# Substitutions in a nanobody directed at DNA polymerase III subunit gamma/tau

The starting design was a 121-residue nanobody set against a helical surface of DNA polymerase III subunit gamma/tau from Cytophagales. All structures and binding changes described here were computational predictions, not experimental observations.

Target sequence (possibly a single domain): MKKPVLEEKTTPFDDQLVKITWEAFKSHRISNGATDTEKLVLDRVMEKSGEHNIKILMESPLEASILDKFEADVIQFFRKKLSNTLIQMEREVREPEHKRQLYTSKEKYEYMSEQNPALRELKERLGLDFEY

Starting nanobody: QVQLQESGGGLVQAGGSLRLSCAASRSISSFNLVNWYRQPPGMQRELVATIVGESLTYYADSVKGRFTISRDRARNTVYLQMNSLKPEDTGVYYCNAFVLLRGGGTAEEYWGQGTQVTVSS

The two are predicted to dock like this:
Amino acid sequence: MKKPVLEEKTTPFDDQLVKITWEAFKSHRISNGATDTEKLVLDRVMEKSGEHNIKILMESPLEASILDKFEADVIQFFRKKLSNTLIQMEREVREPEHKRQLYTSKEKYEYMSEQNPALRELKERLGLDFEY
Amino acid sequence: QVQLQESGGGLVQAGGSLRLSCAASRSISSFNLVNWYRQPPGMQRELVATIVGESLTYYADSVKGRFTISRDRARNTVYLQMNSLKPEDTGVYYCNAFVLLRGGGTAEEYWGQGTQVTVSS
Repeated sequence: MKKPVLEEKTTPFDDQLVKITWEAFKSHRISNGATDTEKLVLDRVMEKSGEHNIKILMESPLEASILDKFEADVIQFFRKKLSNTLIQMEREVREPEHKRQLYTSKEKYEYMSEQNPALRELKERLGLDFEY
Repeated sequence: QVQLQESGGGLVQAGGSLRLSCAASRSISSFNLVNWYRQPPGMQRELVATIVGESLTYYADSVKGRFTISRDRARNTVYLQMNSLKPEDTGVYYCNAFVLLRGGGTAEEYWGQGTQVTVSS
């Protein structure tokens, strides 16, 4: 079996390099007009996983749909910066302990607003959550 | 369209110091990610140091504590201060920068032509 020689780069990398590369991607995306919903995902932890992969630690399944829209850009950026064409991205969803507790209706609403970009964008357009 | 030019290389004895410069044809404030690489004789190019934004830095293990990457916005330049040089540090040093294109998420990568560093024993 032959692999395409022109595409193979396998430079080793460590977790620290993953983290600084993620910060660079985040900074570039924010400077280029990242939406509030994209910023939710950009604020998540990225870490090294296995020999050639990166893993994003998300807090809800809804964040996966947000990530779907720019995941390829992340992978391409990491592959270029780290000189490693084998990089794939893994996802882990782990709900934070404090979010498993039952909250008041107001707290549940605010939590859902943070997890639902469409609801947040609607509020911003209508000015519903501007300062008191 | 963006040009990077390295300078400051040369011959130095082990234990000595050199300061490499990477001058950009545009303001380096538009370059959020800047790297130094080196290519030792007969080996592949390897990452030496990274700077993100103003002061977030990364160093290869082989140079930690000896090398410092920094930037000078007034001079539109990124530096690599190399102290306690060893023969193993010999190689061609390259400046590399990424500029993220609007709307694409794809960064454009720019390389300098390189500057030779030779550390004699």

Numbering is sequential along each chain and follows no antibody scheme. Binder Val52, Leu56 and Tyr58 in CDR2, with framework Leu47, covered target Gln16, Leu17, Ile20, Glu23 and Ala24. In CDR1, Leu33 lay against target Ala24, Phe77 and Lys81, and binder Asn32 hydrogen-bonded to target Ser27. Binder Asn35 and Thr50 both hydrogen-bonded to target Lys81. CDR3 residues Phe98, Leu100 and Ala107 together reached target His28, Phe77, Lys80 and Lys81.

Each candidate was compared with the parent sequence, meaning the best design up to that point, and only improvements were carried forward.

## 1. Tyr58Ile and Gly105Arg

Following Tyr58Ile and Gly105Arg, the complex showed severely impaired predicted binding. Binder Tyr58 had rested on target Gln16, Leu17 and Ile20, while Gly105 had grazed target Phe25, Arg29 and Asp73. The candidate could not be placed reliably. Either removing the aromatic ring or replacing a flexible glycine with a bulky cation could have been responsible.

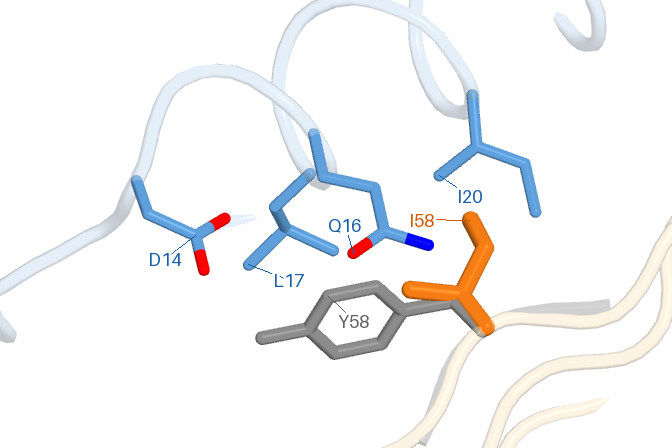
Tyr58Ile overlaid on the parent pose, with the old side chain gray, the new one orange, and target Asp14, Gln16, Leu17 and Ile20 blue. In every panel, a dashed line is a polar contact in that particular model; the text follows the consensus of the predictions, so the two can differ.

## 2. Leu101Ser and Gly104Leu

With Leu101Ser and Gly104Leu, modelled binding suffered. In CDR3, serine lost the faint contact of Leu101 with target Asn32, and Leu104 only brushed target Asp73, as glycine had. These marginal contacts did not explain the decline.

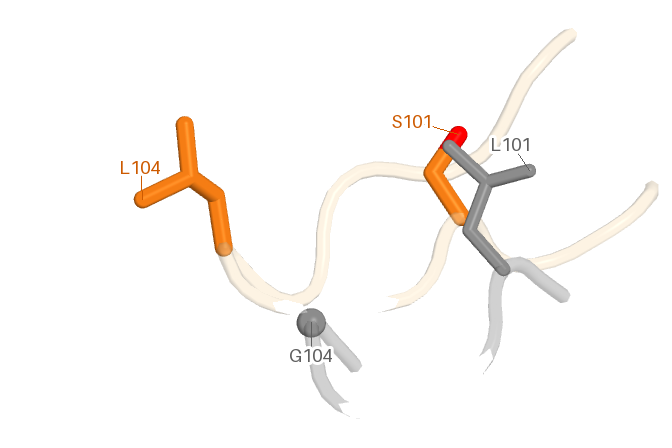
Gly104Leu and Leu101Ser, with no target residue near enough to be drawn.

## 3. Phe98Met and Arg102Gly

Phe98Met with Arg102Gly amounted to an upgrade in predicted binding, and both entered the parent sequence. Binder Met98 kept the packing on target Lys80 and Lys81 and added Phe77, perhaps because a flexible side chain fitted there better than a rigid ring. Position 102 stayed peripheral, while binder Glu109 gained contact with target Lys80. Neither substitution was tested separately.

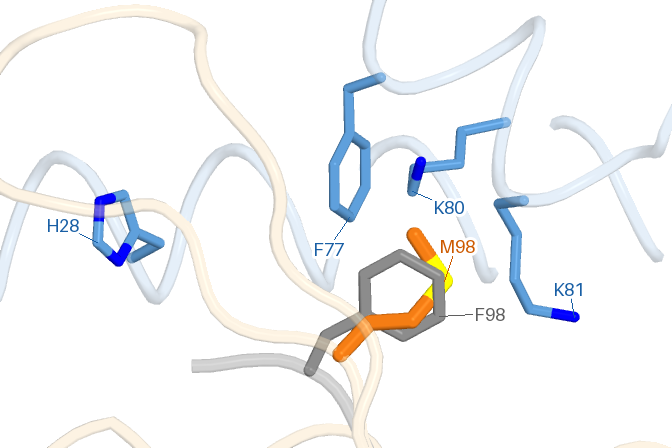
Phe98Met beside target His28, Phe77, Lys80 and Lys81.

## 4. Val52Phe and Gly102His

After Val52Phe and Gly102His, the complex showed weaker computed binding. Binder Phe52 extended the contacts of valine from target Ile20 and Ala24 to Glu23 and Ser27, and His102 hydrogen-bonded to target Asn32. However, the binder's own Asn32 lost its hydrogen bond to target Ser27. The large ring may have crowded this part of the helix.

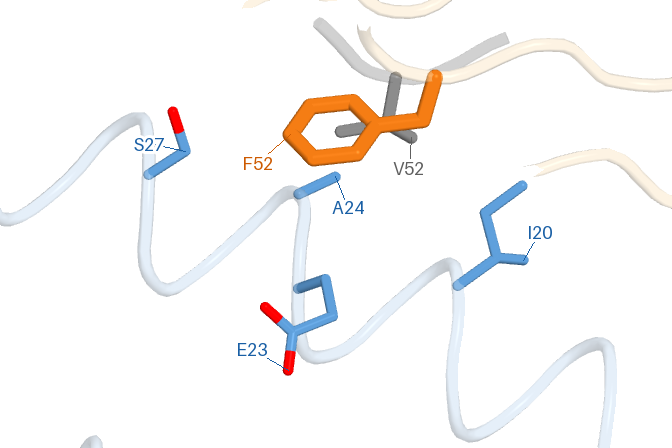
Val52Phe with target Ile20, Glu23, Ala24 and Ser27.

## 5. Tyr58Arg

In the case of Tyr58Arg, predicted binding suffered greatly, and no dependable pose emerged. This single substitution isolated the effect of position 58. The tyrosine ring had covered target Gln16, Leu17 and Ile20, a largely nonpolar patch that probably offered little compensation for burying a charge.

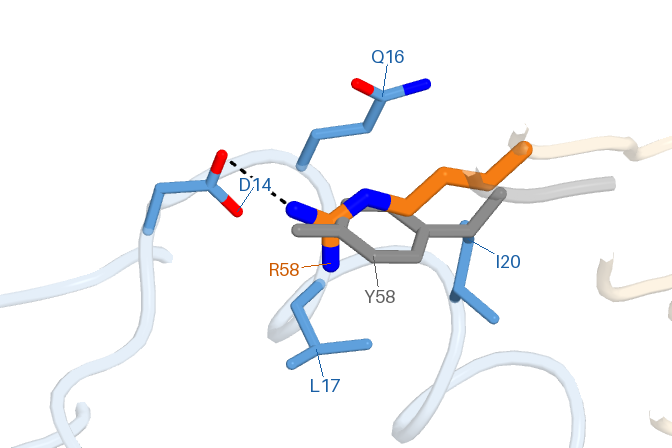
Tyr58Arg near target Asp14, Gln16, Leu17 and Ile20.

## 6. Val52Leu and Leu100Pro

Val52Leu with Leu100Pro represented an upgrade to modelled binding, and this candidate became the parent sequence. Binder Leu52 added target Glu23 to Ile20 and Ala24, without reaching Ser27 as phenylalanine had. Pro100 retained target Phe25 and His28 and gained Phe77, although a backbone hydrogen bond to His28 disappeared. Proline may have stiffened CDR3 while presenting its ring to these aromatic residues, but the gain could not be assigned to either substitution. Elsewhere, target Asp14 gained contact with binder Tyr58 and lay near the like-charged binder Asp61.

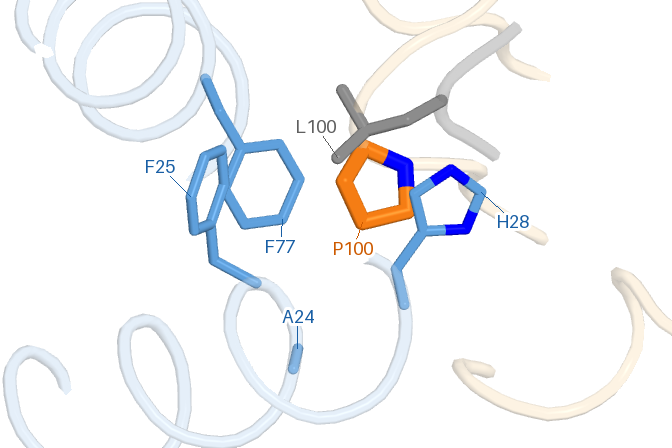
Leu100Pro among target Ala24, Phe25, His28 and Phe77.

## 7. Tyr58Asn and Leu101Trp

Following Tyr58Asn and Leu101Trp, the complex showed impaired predicted binding. The shorter Asn58 still met target Gln16 and Leu17 but lost Ile20 and Asp14, including the hydrogen bond that tyrosine had made to Asp14. Trp101 exchanged the packing of leucine on target Asp73 for glancing contacts with His28, Arg29 and Gln76. Binder Met98 also left target Phe77, so thinner packing was a plausible cause.

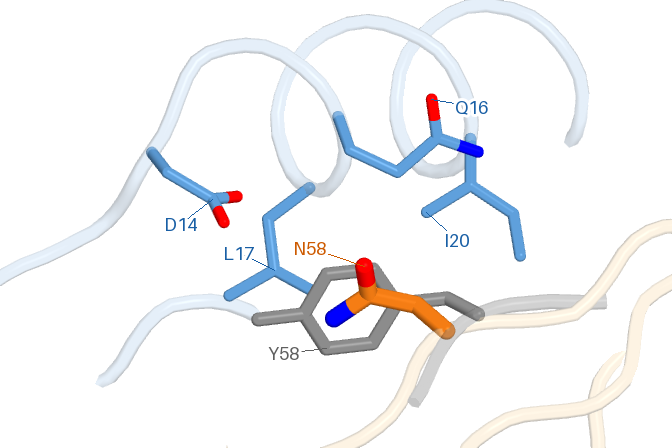
Tyr58Asn with target Asp14, Gln16, Leu17 and Ile20.

## 8. Leu33Pro and Pro100Ile

With Leu33Pro and Pro100Ile, computed binding fell sharply, and the nanobody's position became uncertain. Binder Leu33 had contacted target Ala24 and Phe77, and Pro100 had contacted target Phe25, His28 and Phe77. Both substitutions therefore affected the same hydrophobic cluster. Proline at position 33 may also have distorted the CDR1 backbone.

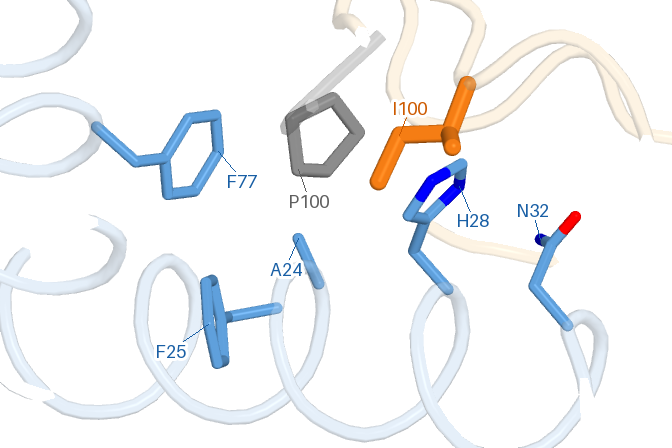
Pro100Ile overlaid on the parent pose, with target Ala24, Phe25, His28, Asn32 and Phe77.

## 9. Leu33Ile and Tyr58Phe

Leu33Ile with Tyr58Phe was a large downgrade to predicted binding and gave no trustworthy pose. Phenylalanine lacked the hydroxyl through which Tyr58 had presumably bonded to target Asp14. Isoleucine branches closer to the backbone than leucine and may have fitted poorly against target Ala24 and Phe77. Both substitutions were chemically conservative, yet at least one, or their combination, was not tolerated.

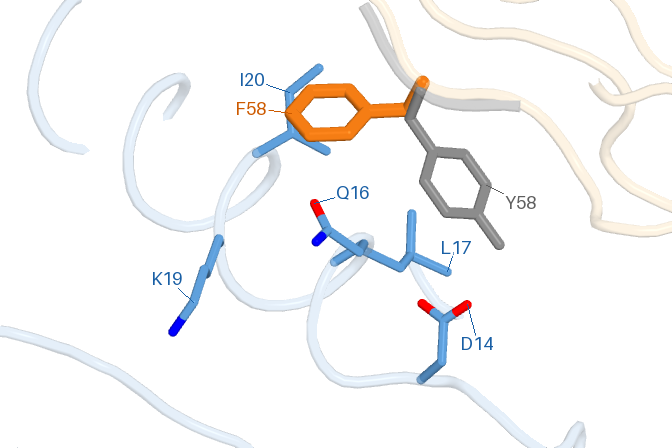
Tyr58Phe overlaid on the parent pose, with target Asp14, Gln16, Leu17, Lys19 and Ile20.

## 10. Ser55Gly

After Ser55Gly, the complex showed essentially unchanged modelled binding, and the parent sequence was retained. Neither residue at this CDR2 position touched the target consistently. Binder Ala107 gained a backbone hydrogen bond to target Lys80, without evident benefit.

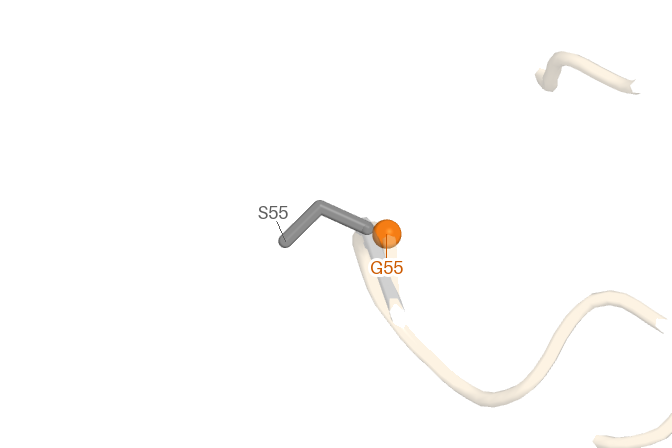
Ser55Gly, with no target residue close enough to appear.

## 11. Thr57Gln and Tyr58Lys

For Thr57Gln and Tyr58Lys, predicted binding suffered severely, and the complex could not be modelled with confidence. Binder Thr57 had only skimmed target Ile20, whereas Tyr58 had spanned target Asp14, Gln16, Leu17 and Ile20. The resemblance to Tyr58Arg suggested that replacing the ring with a cation was the main cause, although Gln57 could have contributed.

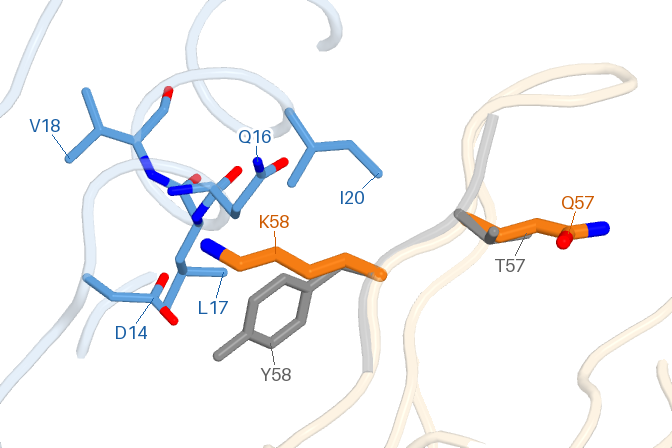
Tyr58Lys and Thr57Gln overlaid on the parent pose, with target Asp14, Gln16, Leu17, Val18 and Ile20.

## 12. Leu56Lys and Pro100Leu

Leu56Lys with Pro100Leu constituted a major downgrade to computed binding. Binder Lys56 formed a salt bridge with target Glu23 but gave up the packing of leucine on Ile20 and Glu23. Leu100 recovered the backbone hydrogen bond to target His28 and lost Phe77, while the binder Ala107 backbone bonded to target Lys80. The new polar interactions apparently did not make up for the lost nonpolar contact.

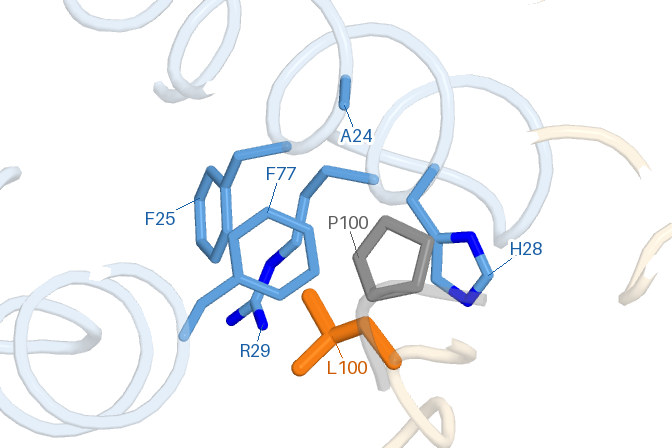
Pro100Leu beside target Ala24, Phe25, His28, Arg29 and Phe77.

## 13. Tyr58Val and Pro100Tyr

Following Tyr58Val and Pro100Tyr, the complex showed greatly impaired predicted binding, with no reliable pose to inspect. Valine was probably too short to cover target Leu17 and Ile20 as Tyr58 had. Tyrosine at position 100 may also have been too large for the site that proline occupied against target Phe25, His28 and Phe77.

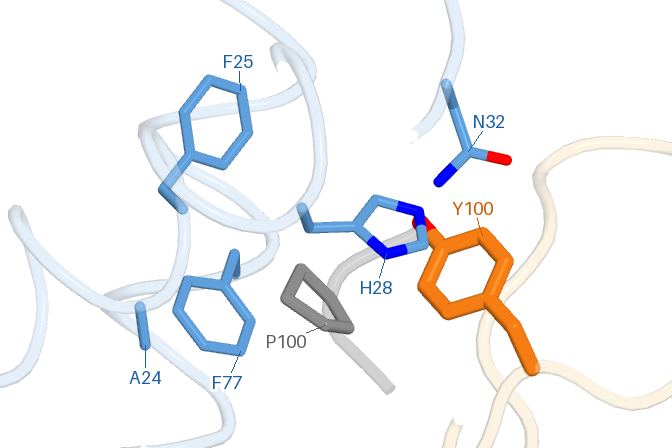
Pro100Tyr overlaid on the parent pose, with target Ala24, Phe25, His28, Asn32 and Phe77.

## 14. Thr57Trp and Val99Ile

With Thr57Trp and Val99Ile, modelled binding declined. Both binder positions had been marginal to the interface. Trp57 now made a backbone hydrogen bond to target Gln16, and Ile99 settled against target His28, while binder Tyr58 lost its packing on target Asp14. These mixed changes gave no clear explanation.

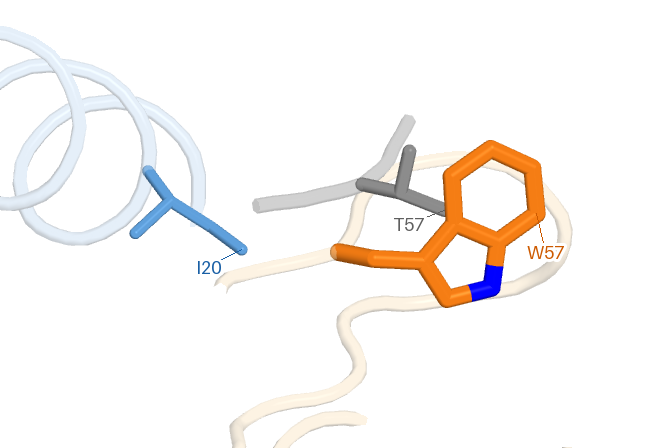
Thr57Trp near target Ile20.

## 15. Pro100Leu and Ala107Asp

Pro100Leu with Ala107Asp was a downgrade to predicted binding. This time Leu100 kept target Phe25, His28 and Phe77, so leucine did not necessarily forfeit Phe77. Binder Ala107 had sat against target Phe77 and Lys80, but aspartate only grazed these and Gln76. A carboxylate may have been unfavorable beside the aromatic ring despite the nearby lysine, and the loss of proline's rigidity may also have mattered.

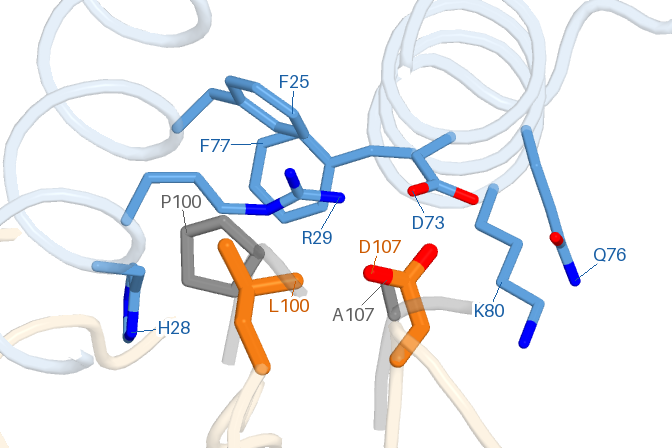
Pro100Leu and Ala107Asp, with the parent binder overlaid on the new pose, near target Phe25, His28, Gln76, Phe77 and Lys80.

## 16. Asn32Arg

After Asn32Arg in CDR1, the complex showed weaker computed binding. In the parent sequence, binder Asn32 by now made only slight contact with target Ser27, to which arginine formed a hydrogen bond. Binder Ala107 gained a backbone bond to target Lys80, and Tyr58 lost its packing on target Asp14. The contacts did not clearly account for the result, although immobilizing a long, charged side chain may have carried a cost.

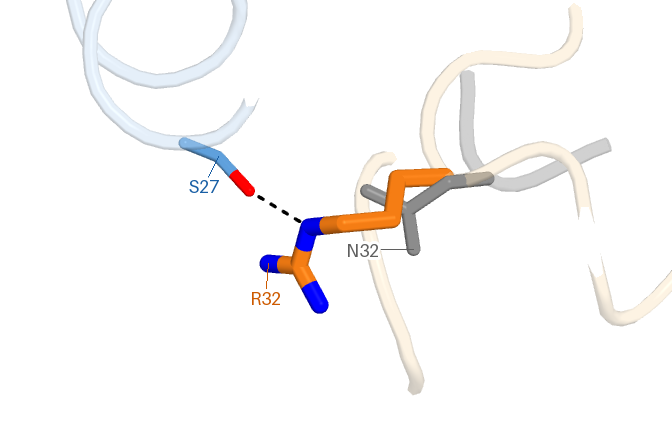
Asn32Arg beside target Ser27.

## 17. Asn32Thr

In the case of Asn32Thr, predicted binding improved, and the substitution was kept. Thr32 itself made no persistent target contact, but neighboring binder Phe31 now lay against target Ser27, His28 and Ser31. The small, branched residue probably acted indirectly, by letting CDR1 present that ring to the helix. Binder Tyr58 lost its packing on target Asp14 here too, suggesting that this contact was dispensable.

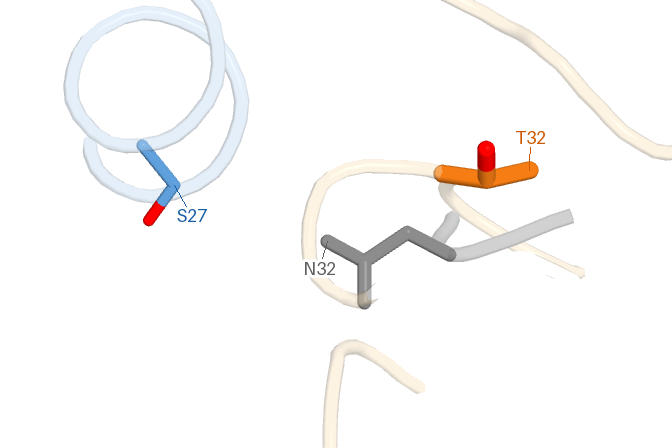
Asn32Thr beside target Ser27.

## The best design and the target's preferences

Candidate 17 was the best design overall, combining Asn32Thr, Val52Leu, Phe98Met, Leu100Pro and Arg102Gly. Its predicted binding was far better than that of the starting nanobody, and its interface was modelled with confidence.

Final nanobody: QVQLQESGGGLVQAGGSLRLSCAASRSISSFTLVNWYRQPPGMQRELVATILGESLTYYADSVKGRFTISRDRARNTVYLQMNSLKPEDTGVYYCNAMVPLGGGGTAEEYWGQGTQVTVSS

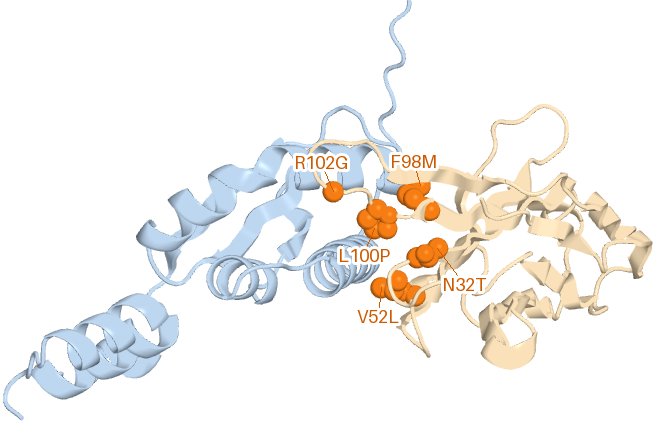
The final complex, with the target pale blue, the binder pale orange and the side chains that differ from the start as orange spheres.

The predictions favored close nonpolar coverage of two adjoining patches. Over target Leu17, Ile20 and Ala24, the preferred binder carried Tyr58 and leucines at positions 47, 52 and 56. Every candidate that replaced Tyr58 fared worse, although only arginine was tested alone. Around target His28 and Phe77, it carried Leu33, flexible Met98, compact Pro100 and small Ala107, with Thr32 apparently helping Phe31 join the interface. Leu52, Met98 and Pro100 were each gained only as part of a pair.

Polar contacts completed the site. Binder Asn35 and Thr50 hydrogen-bonded to target Lys81, and Glu109 formed a salt bridge with target Lys80. These positions were never varied, nor was binder Asp61, which remained a possible source of repulsion near target Asp14.

The predictions disfavored candidates that placed a charge at binder position 32, 56, 58 or 107, put a large ring at 52, or replaced Leu33 or Pro100, though most of this evidence came from paired substitutions. They favored preserving well-fitted hydrophobic packing over trading it for an additional hydrogen bond or salt bridge.